The target was an Immunity 53 family protein from Xanthocytophaga.

Target sequence: MNVLKWLEDWYANECNGDWEHGFGIKIETLDNPVWNVTIDLEETALEDVVIPYQYFEKQEGDFYGFKIENKQYNAFGDPSKLEFLLLNFQKIVEDTIRGPEM

Starting antibody Fv, numbered sequentially along each chain: VH: EVKLVESGGGLVQPGGSLKLSCAASGISISSITLSWVRQTPEKRLEWVAYIYYNSDDTYYPDTVKGRFTISRDNAKNSLYLQMSSLRSEDTAMYYCARVKFVRRGRLLLIVWGAGTTVTVSS VL: DIQMTQSPSSLSASLGGKVTITCKASQDISKYLAWYQHKPGKGPRLLIQYTSKLSPDIPSRFTGSGSGRDYSFSISNLEPEDIAIYYCLQYNSRYTFGGGTQLEIK

Co-folded model of the target and the binder:
């Protein structure tokens, strides 16, 4: 249930001898300060998903934003948001793979 | 390198039971969706079961629903197919396979084992 | 359930030649069509997904095309190792395999 373990499993599942040589995950900090998460979505379940930019601020210093465009998840948040940005990605993935009846 | 090795096939009488195993290496089965597919003596391929990587969601075609149960043991990195109420038409080579979620959440069979033979005969 | 009709059921061709196998779906499968190669004693091998996308390490002499309900798979410059049974699979909704095509090389 740990989102880091989930992300490891997601990444391992996407690796097929080819994908991992051109695509991946980037987690970094920027000087705002913020966490910045970039995840490539080519050839994944999310390849065709488009989510316009969304920004949320609960109170000063408590914020995040994200989008999916150009086959990439881009998310940022205040210094306390890394786990949340990953949980947000996890939810989008799980909604996509559970959406249609098989 | 993902590798899947099936075992547990054999000869069984109609109405009997058999449990197939699939040992995985090169990946944790907790992170992937897995499937059983069979090849009949007529060389037709038929999907039999799959299990989502979260282990609570299982799916079956009507031909086996209620008789077959797919499951996994993450500690042993192994997938299972419990078959019961076996019929002669269940005679087949059974393959375990890795499934990947692809475009728009579809499931694609990307890696297969070499199979194990089940023969249901009196 | 989506039905898949694969043709022909068997064929024979010369080394260096070209063969084409077709699959027809009972309804639109939106290019969610894959091709597999199956040799005795081994598991099936994924050659092509999403109608025309080759798997890694699959030579470009394997090609796929189609849309809607009608799909084709071709092997050019046939080699002895191409002797196998070839299957299509629709994966738009659950799974339906075509009936298979046995390829022989004379």
């Amino acid at each position: 249930m740990n989102v880091l373990k989930w992300l490891e499993d997601w990444y391992a599942n996407e690796c097929n001898g080819d994908w991992e040589h051109g695509f991946g995950i980037k987690i970094e900090t920027l000087d705002n300060p913020v966490w910045n998460v970039t995840i490539d979505l080519e050839e994944t379940a999310l390849e065709d998903v488009v989510i316009p930019y969304q920004y949320f601020e609960k109170q000063e210093g408590d914020f995040y934003g994200f989008k999916i465009e150009n086959k990439q998840y881009n998310a940022f948040g205040d210094p306390s948001k890394l786990e949340f940005l990953l949980l947000n990605f996890q939810k989008i993935v799980e909604d996509t793979i559970r959406g249609p009846e098989m | 390198e993902v590798k899947l090795v099936e075992s547990g096939g054999g000869l069984v009488q109609p109405g009997g039971s058999l449990k197939l195993s699939c040992a995985a290496s090169g990946i944790s089965i907790s992170s992937i969706t897995l499937s059983w597919v069979r090849q009949t003596p007529e060389k037709r391929l038929e999907w039999v079961a799959y299990i989502y990587y979260n282990s609570d969601d299982t799916y079956y075609p009507d031909t086996v629903k209620g008789r077959f149960t797919i499951s996994r043991d993450n500690a042993k990195n192994s997938l299972y197919l419990q078959m019961s109420s076996l019929r002669s038409e269940d005679t087949a080579m059974y393959y375990c396979a890795r499934v990947k979620f692809v475009r728009r959440g579809r499931l694609l069979l990307i890696v297969w084992g070499a199979g194990t033979t089940v023969t249901v005969s009196s | 359930d989506i039905q898949m009709t694969q043709s022909p059921s068997s064929l024979s061709a010369s080394l260096g030649g070209k063969v084409t196998i077709t699959c027809k779906a009972s309804q639109d499968i939106s290019k969610y069509l894959a091709w597999y190669q199956h040799k005795p004693g081994k598991g099936p091998r994924l050659l092509i997904q999403y109608t025309s996308k080759l798997s890694p390490d699959i030579p470009s002499r394997f090609t796929g095309s189609g849309s809607g309900r009608d799909y084709s798979f071709s092997i050019s410059n046939l080699e002895p190792e191409d002797i196998a049974i070839y299957y299509c699979l629709q994966y738009n909704s659950r799974y339906t395999f075509g009936g298979g095509t046995q390829l022989e090389i004379k």

All structures and binding effects described here came from computation rather than measurement.

The first step combined heavy Asp57→Trp and heavy Lys100→Gly. The aspartate had formed a salt bridge with target Arg98, while the lysine had lain against target Glu14, paired with its charge and hydrogen-bonded to the backbone of target Glu43. Together, the mutations badly hurt predicted binding, and the starting sequence remained the working design. The variant could not be placed reliably on the target. Removing charge pairs from two loops was a plausible cause, although the cost of each mutation could not be separated.

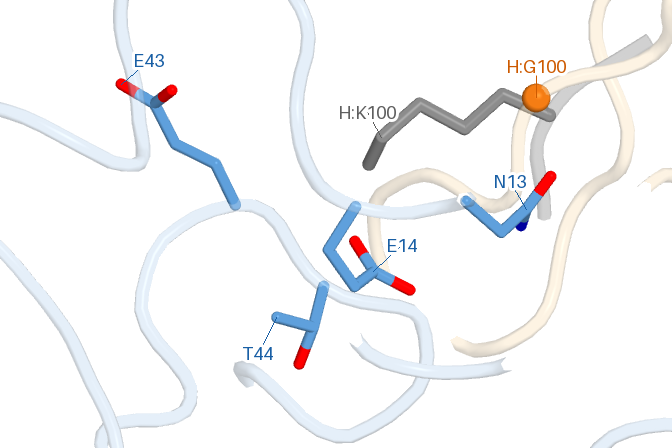
Heavy Lys100→Gly beside target Asn13, Glu14, Glu43 and Thr44, with the old side chain in gray, the new residue in orange and the target in blue. Throughout, dashed lines are the polar contacts of just the one model drawn; the text follows the consensus of the predictions, so the two can differ.

The second step made heavy Phe101→Lys, replacing a ring in CDR-H3 that had rested on target Ile97. With this mutation, the binder was expected to bind far less tightly, and the phenylalanine was kept. No dependable complex emerged. An isoleucine side chain offers a nonpolar surface and nothing to satisfy a charge, so a flexible lysine was probably a poor substitute for a broad hydrophobic ring.

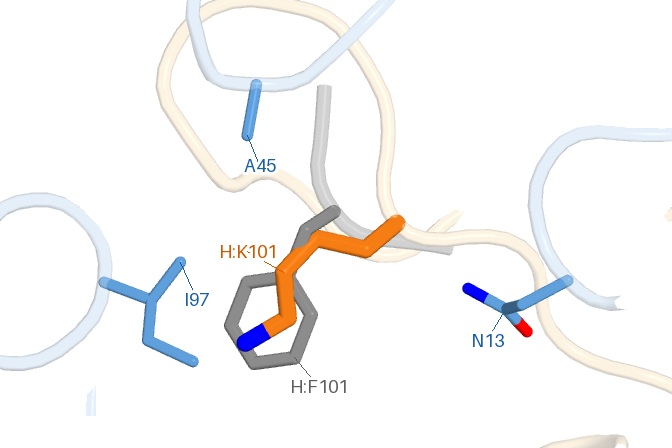
Heavy Phe101→Lys with target Asn13, Ala45 and Ile97.

Heavy Arg103→Trp followed in the same loop. The arginine had lain across target Glu47 and Asp48 and formed salt bridges with both, though it also sat near the positive charge of target Lys71. Introducing tryptophan sharply lowered computed binding, and the mutation was dropped. The bound arrangement became uncertain. Pairing with the acidic patch was apparently worth more than any aromatic packing or relief from repulsion that tryptophan could offer.

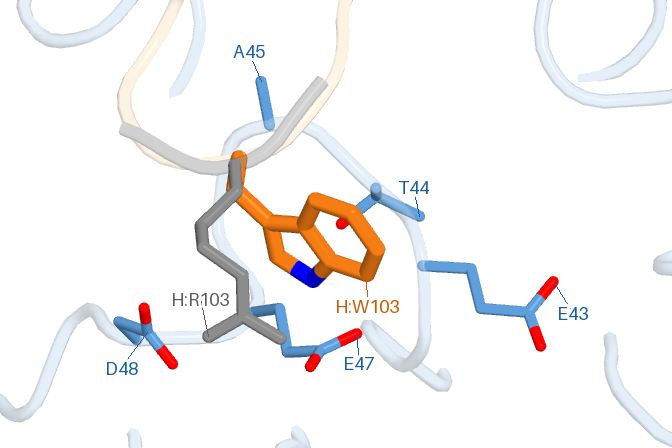
Heavy Arg103→Trp with target Glu43, Thr44, Ala45, Glu47 and Asp48.

The fourth step joined heavy Tyr53→Lys to light Arg94→Tyr. Heavy Tyr53, in CDR-H2, had made no lasting contact with the target, whereas light Arg94, in CDR-L3, had leaned on the target's terminal Met102 and hydrogen-bonded to its backbone. This variant lost much of its predicted affinity and was set aside. It had no well-defined position on the target. Losing the hold on the target's tail may have mattered, but so may the new charge in CDR-H2.

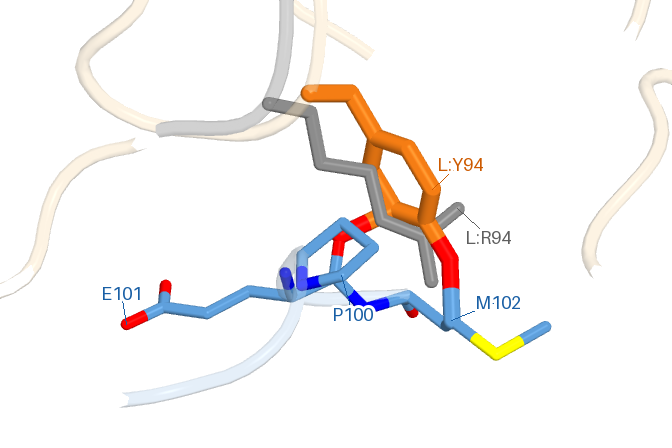
Light Arg94→Tyr with target Pro100, Glu101 and Met102.

Next came heavy Arg98→Ser with light Arg94→Leu. Both arginines had donated hydrogen bonds to the target's backbone, the heavy one from the base of CDR-H3 to Asn13 and the light one to Met102. The prediction marked this variant as a much worse binder, and the working design stood. Its contacts could not be assigned with confidence. Serine was probably too short to replace one bond, and the leucine side chain had no donor for the other.

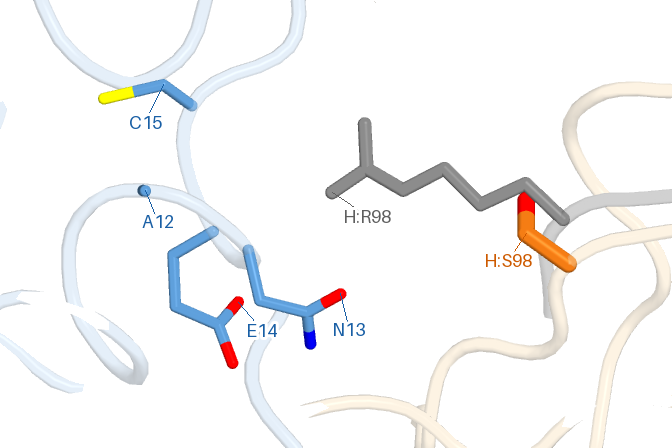
Heavy Arg98→Ser with target Ala12, Asn13, Glu14 and Cys15.

The sixth step paired heavy Tyr53→Gly with heavy Arg98→Met. Of the two original residues, only the arginine had held the target steadily, through the backbone of Asn13. Following these mutations, modelled binding was greatly reduced, and neither was kept. Again no reliable complex was found. Methionine preserves much of arginine's length but cannot donate its hydrogen bonds, and glycine may have loosened CDR-H2. Both replacements of heavy Arg98 were consistent with a need for a long donor, although neither was tested alone.

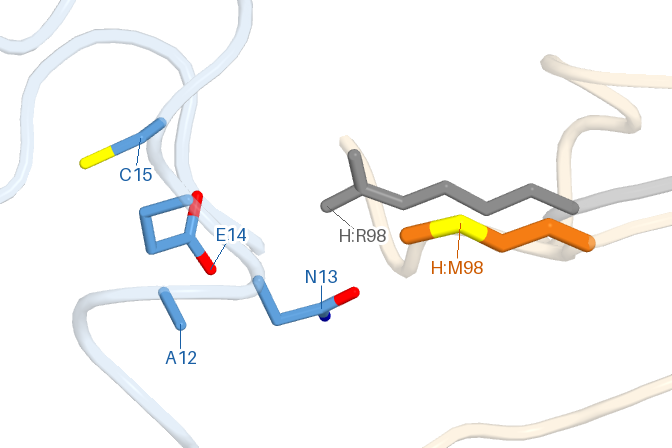
Heavy Arg98→Met with target Ala12, Asn13, Glu14 and Cys15.

The seventh step concerned heavy Ser31→Val and light Tyr95→Phe. The serine, in CDR-H1, had only grazed Asp9, Ala12 and Asn13 on a target helix, and the tyrosine, in CDR-L3, had no steady target partner. The pair helped predicted binding and entered the working design. Heavy Val31 settled against target Asp9 and Ala12, while light Phe95 made no lasting contact and light Arg94 ceased packing against target Met102. A branched nonpolar side chain probably fitted the helix surface better than serine had, though an indirect contribution from the light chain remained possible.

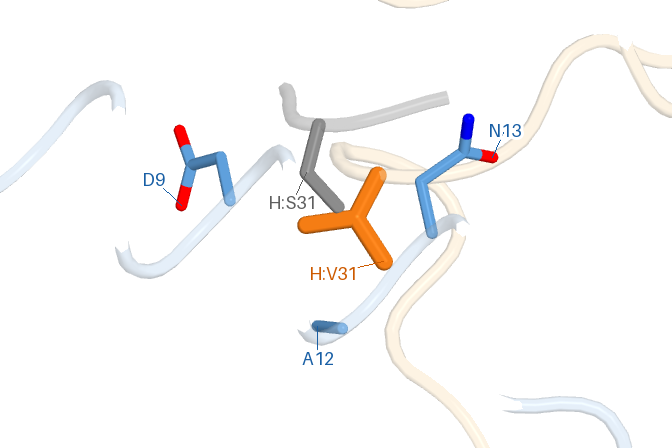
Heavy Ser31→Val with target Asp9, Ala12 and Asn13.

Heavy Arg104→Gly was then tried alone. This CDR-H3 arginine had rested against target Asp48, with a hydrogen bond between its own backbone and that of target Ala45. With glycine there, the binder was expected to bind more tightly, and the mutation was carried forward. The glycine merely brushed target Ala45, Asp48, Thr96 and Arg98, and heavy Arg103 lost its packing against target Asp48. Elsewhere, however, heavy Tyr50, Tyr52 and Tyr59 all came to rest on target Pro100. The benefit therefore seemed indirect: a smaller, more flexible residue may have let the target's tail settle against the aromatic rings of CDR-H2.

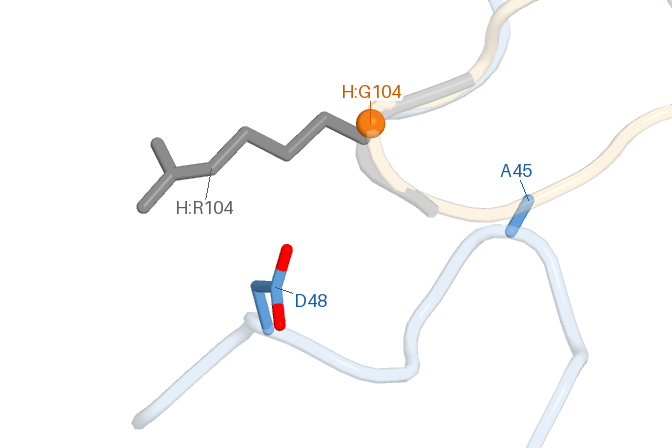
Heavy Arg104→Gly with target Ala45 and Asp48.

The ninth step made heavy Tyr52→Asn and heavy Asn54→Gln in CDR-H2. The tyrosine had touched target Pro100 and hydrogen-bonded to the backbone of target Arg98, while heavy Asn54 had made no persistent contact. Introducing the pair raised computed binding, and both joined the working design. Neither new residue engaged the target steadily at this stage, but heavy Trp47 in the framework and heavy Leu107 in CDR-H3 gained contact with target Pro100. The mutated residues' own contacts did not explain the gain; removing a bulky ring perhaps allowed the proline to find a better seat.

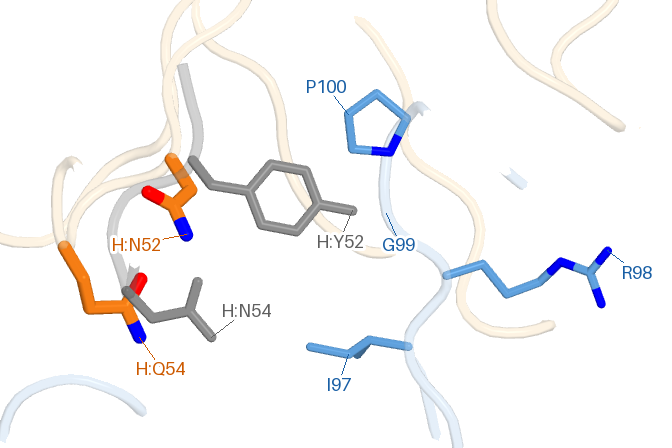
Heavy Tyr52→Asn and heavy Asn54→Gln with target Ile97, Arg98, Gly99 and Pro100.

Heavy Tyr53→His and heavy Asp57→Trp came next. By then the tyrosine lay in glancing contact with target Trp6 and Asp9, and the aspartate just reached target Pro100. The variant suffered a large loss of predicted affinity and was discarded. No trustworthy arrangement was obtained, and such light contacts did little to explain the loss. Both variants carrying heavy Trp57 had fared badly, which suggested a poor fit for the large ring, but each had included another mutation.

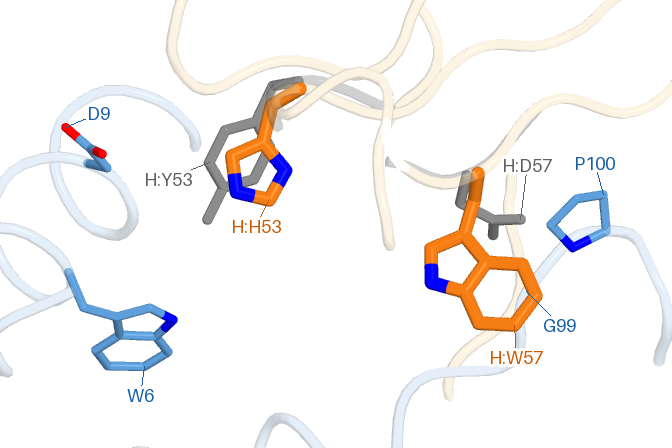
Heavy Tyr53→His and heavy Asp57→Trp, laid onto the earlier design's pose, with target Trp6, Asp9, Gly99 and Pro100.

The eleventh step combined heavy Tyr59→Arg with heavy Phe101→Tyr. Heavy Tyr59 had covered target Pro100 and Glu101, and heavy Phe101 had lain against target Ile97 and Arg98. The computed verdict was that the pair made binding far worse, so the working design was unchanged. Of those partners, the arginine kept only Pro100 and the new tyrosine only Ile97. Heavy Trp47 also lost its contact with target Pro100, and light Ser93 its hydrogen bond to the backbone of target Met102. The grip on the tail appeared to have loosened, whether through the missing ring at one position or the added hydroxyl at the other.

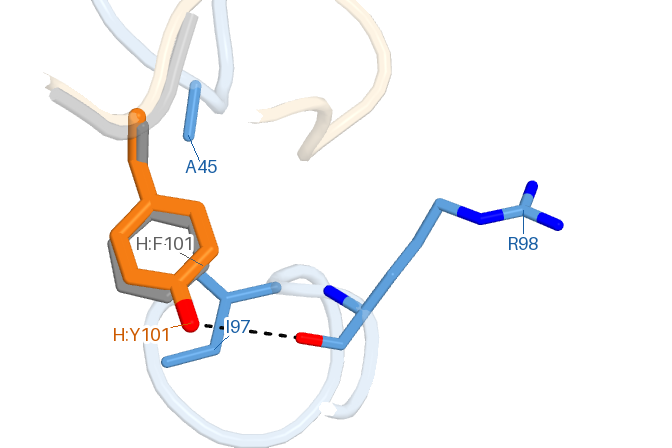
Heavy Phe101→Tyr with target Ala45, Ile97 and Arg98.

The twelfth step paired heavy Phe101→Tyr with heavy Gly105→Asp. Alongside the phenylalanine's contacts with target Ile97 and Arg98, the glycine had formed a backbone-to-backbone hydrogen bond with that same arginine. Following these mutations, predicted binding fell steeply, and both were rejected. The binder shifted, and both new residues lay against target Ile97. Heavy Arg103 gained a salt bridge with target Glu47, and heavy Gly104 a backbone hydrogen bond with target Ala45, but heavy Trp47, Tyr50 and Tyr59 all lost their hold on target Pro100. The new polar contacts apparently could not repay the loss of aromatic packing.

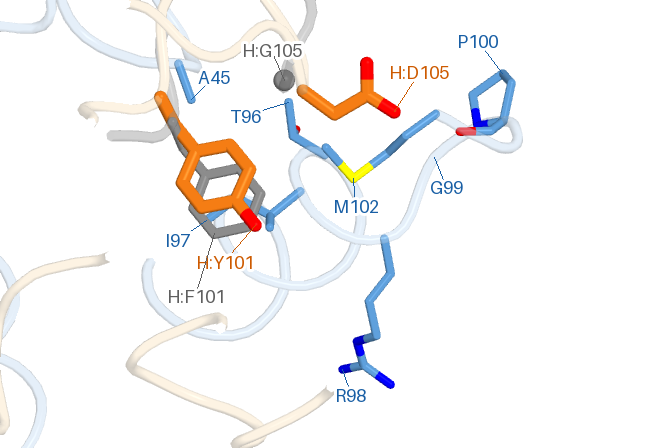
Heavy Phe101→Tyr and heavy Gly105→Asp with target Ala45, Thr96 through Pro100, and Met102.

The thirteenth step turned to heavy Tyr59→Asn and heavy Gly105→Phe, replacing the ring against target Pro100 and Glu101 and the glycine bonded to the backbone of target Arg98. The pair severely hurt modelled binding and was not retained. The complex was too uncertain to show new contacts. Asparagine offered the proline less surface, and phenylalanine may have crowded a place where two backbones had approached closely; either could have been responsible.

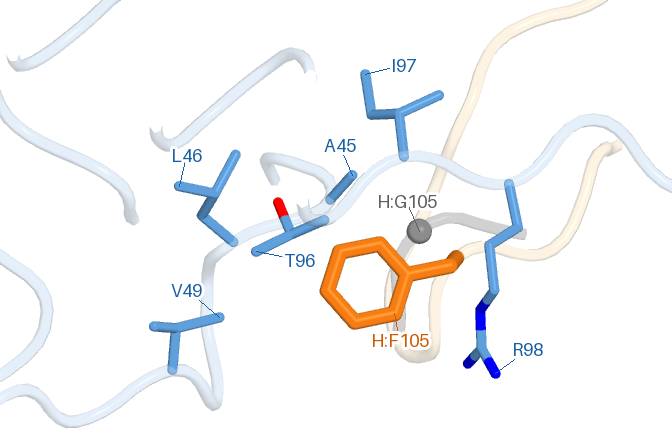
Heavy Gly105→Phe with target Ala45, Leu46, Val49, Thr96, Ile97 and Arg98.

Heavy Tyr53→Trp was then combined with light Ser93→Gly. The tyrosine had skimmed target Trp6 and Asp9, and the serine had hydrogen-bonded to the backbone of target Met102. With these mutations, the binder was expected to bind about as tightly as before, and the working design stayed as it was. The tryptophan made fuller contact with target Trp6 and Asp9, while the glycine scarcely reached target Met102. A gain in packing may have offset the lost hydrogen bond, or neither change may have mattered much.

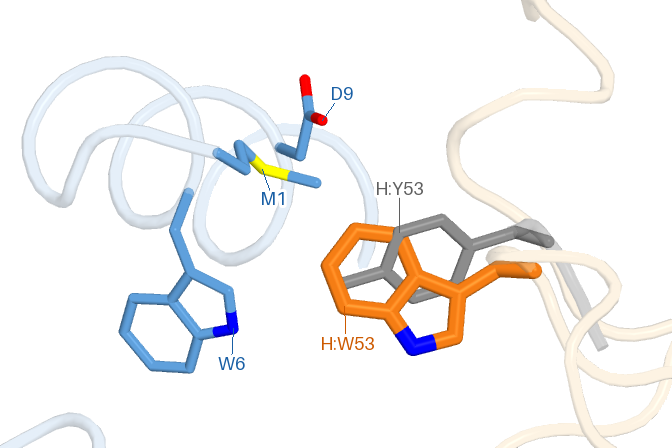
Heavy Tyr53→Trp with target Met1, Trp6 and Asp9.

The fifteenth step made heavy Tyr59→Trp and heavy Val99→Thr. The tyrosine had lain over target Pro100 and Glu101, while the valine, in CDR-H3, had no stable target contact. Introducing the pair raised predicted binding, and both were kept. The tryptophan held the same two partners, and the threonine made no steady contact. Heavy Arg98 gained a hydrogen bond to target Asn13, heavy Lys100 came against that residue, and heavy Phe101 reached target Gly99. In exchange, hydrogen bonds involving backbone atoms were lost between heavy Val31 and target Asn13, heavy Lys100 and target Glu43, and heavy Arg103 and target Thr44. The broader ring may have covered the proline better, or the threonine may have adjusted its neighbours in the loop.

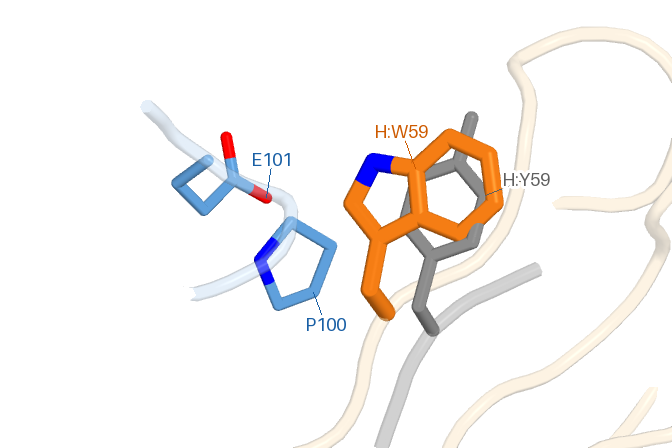
Heavy Tyr59→Trp with target Pro100 and Glu101.

That working design was the best overall, with a confidently modelled interface and far better predicted binding than the start. It carried heavy Ser31→Val, Tyr52→Asn, Asn54→Gln, Tyr59→Trp, Val99→Thr and Arg104→Gly, together with light Tyr95→Phe.

Final design: VH: EVKLVESGGGLVQPGGSLKLSCAASGISISVITLSWVRQTPEKRLEWVAYINYQSDDTWYPDTVKGRFTISRDNAKNSLYLQMSSLRSEDTAMYYCARTKFVRGGRLLLIVWGAGTTVTVSS VL: DIQMTQSPSSLSASLGGKVTITCKASQDISKYLAWYQHKPGKGPRLLIQYTSKLSPDIPSRFTGSGSGRDYSFSISNLEPEDIAIYYCLQYNSRFTFGGGTQLEIK

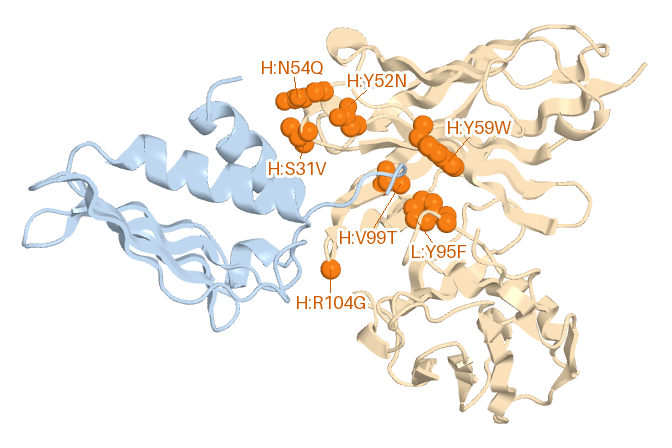
The whole final complex, with the target in pale blue, the binder in pale orange and the side chains that differ from the start as orange spheres.

The predictions favored a binder that cradled the target's tail in aromatic rings: heavy Trp47, Tyr50 and Trp59 around target Pro100, and heavy Phe101 along target Ile97 to Gly99. They favored glycine at heavy positions 104 and 105, the latter bonding to the backbones of target Ala45 and Arg98, while light Ser93 and Arg94 supplied hydrogen bonds to the tail's backbone. A small branched residue at heavy position 31 appeared to suit the target helix, as did a long donor at heavy position 98. Positive side chains met the target's acids, with heavy Lys100 at Glu14, heavy Arg103 at Asp48 and light Lys53 at Glu43.

The clearest changes to avoid, each tested alone, were lysine in place of heavy Phe101 and tryptophan in place of heavy Arg103. On the weaker evidence of paired mutations, the predictions also disfavored tyrosine at heavy position 101, tryptophan at heavy position 57, a nonaromatic residue at heavy position 59, a side chain at heavy position 105, and the removal of heavy Arg98, heavy Lys100 or light Arg94.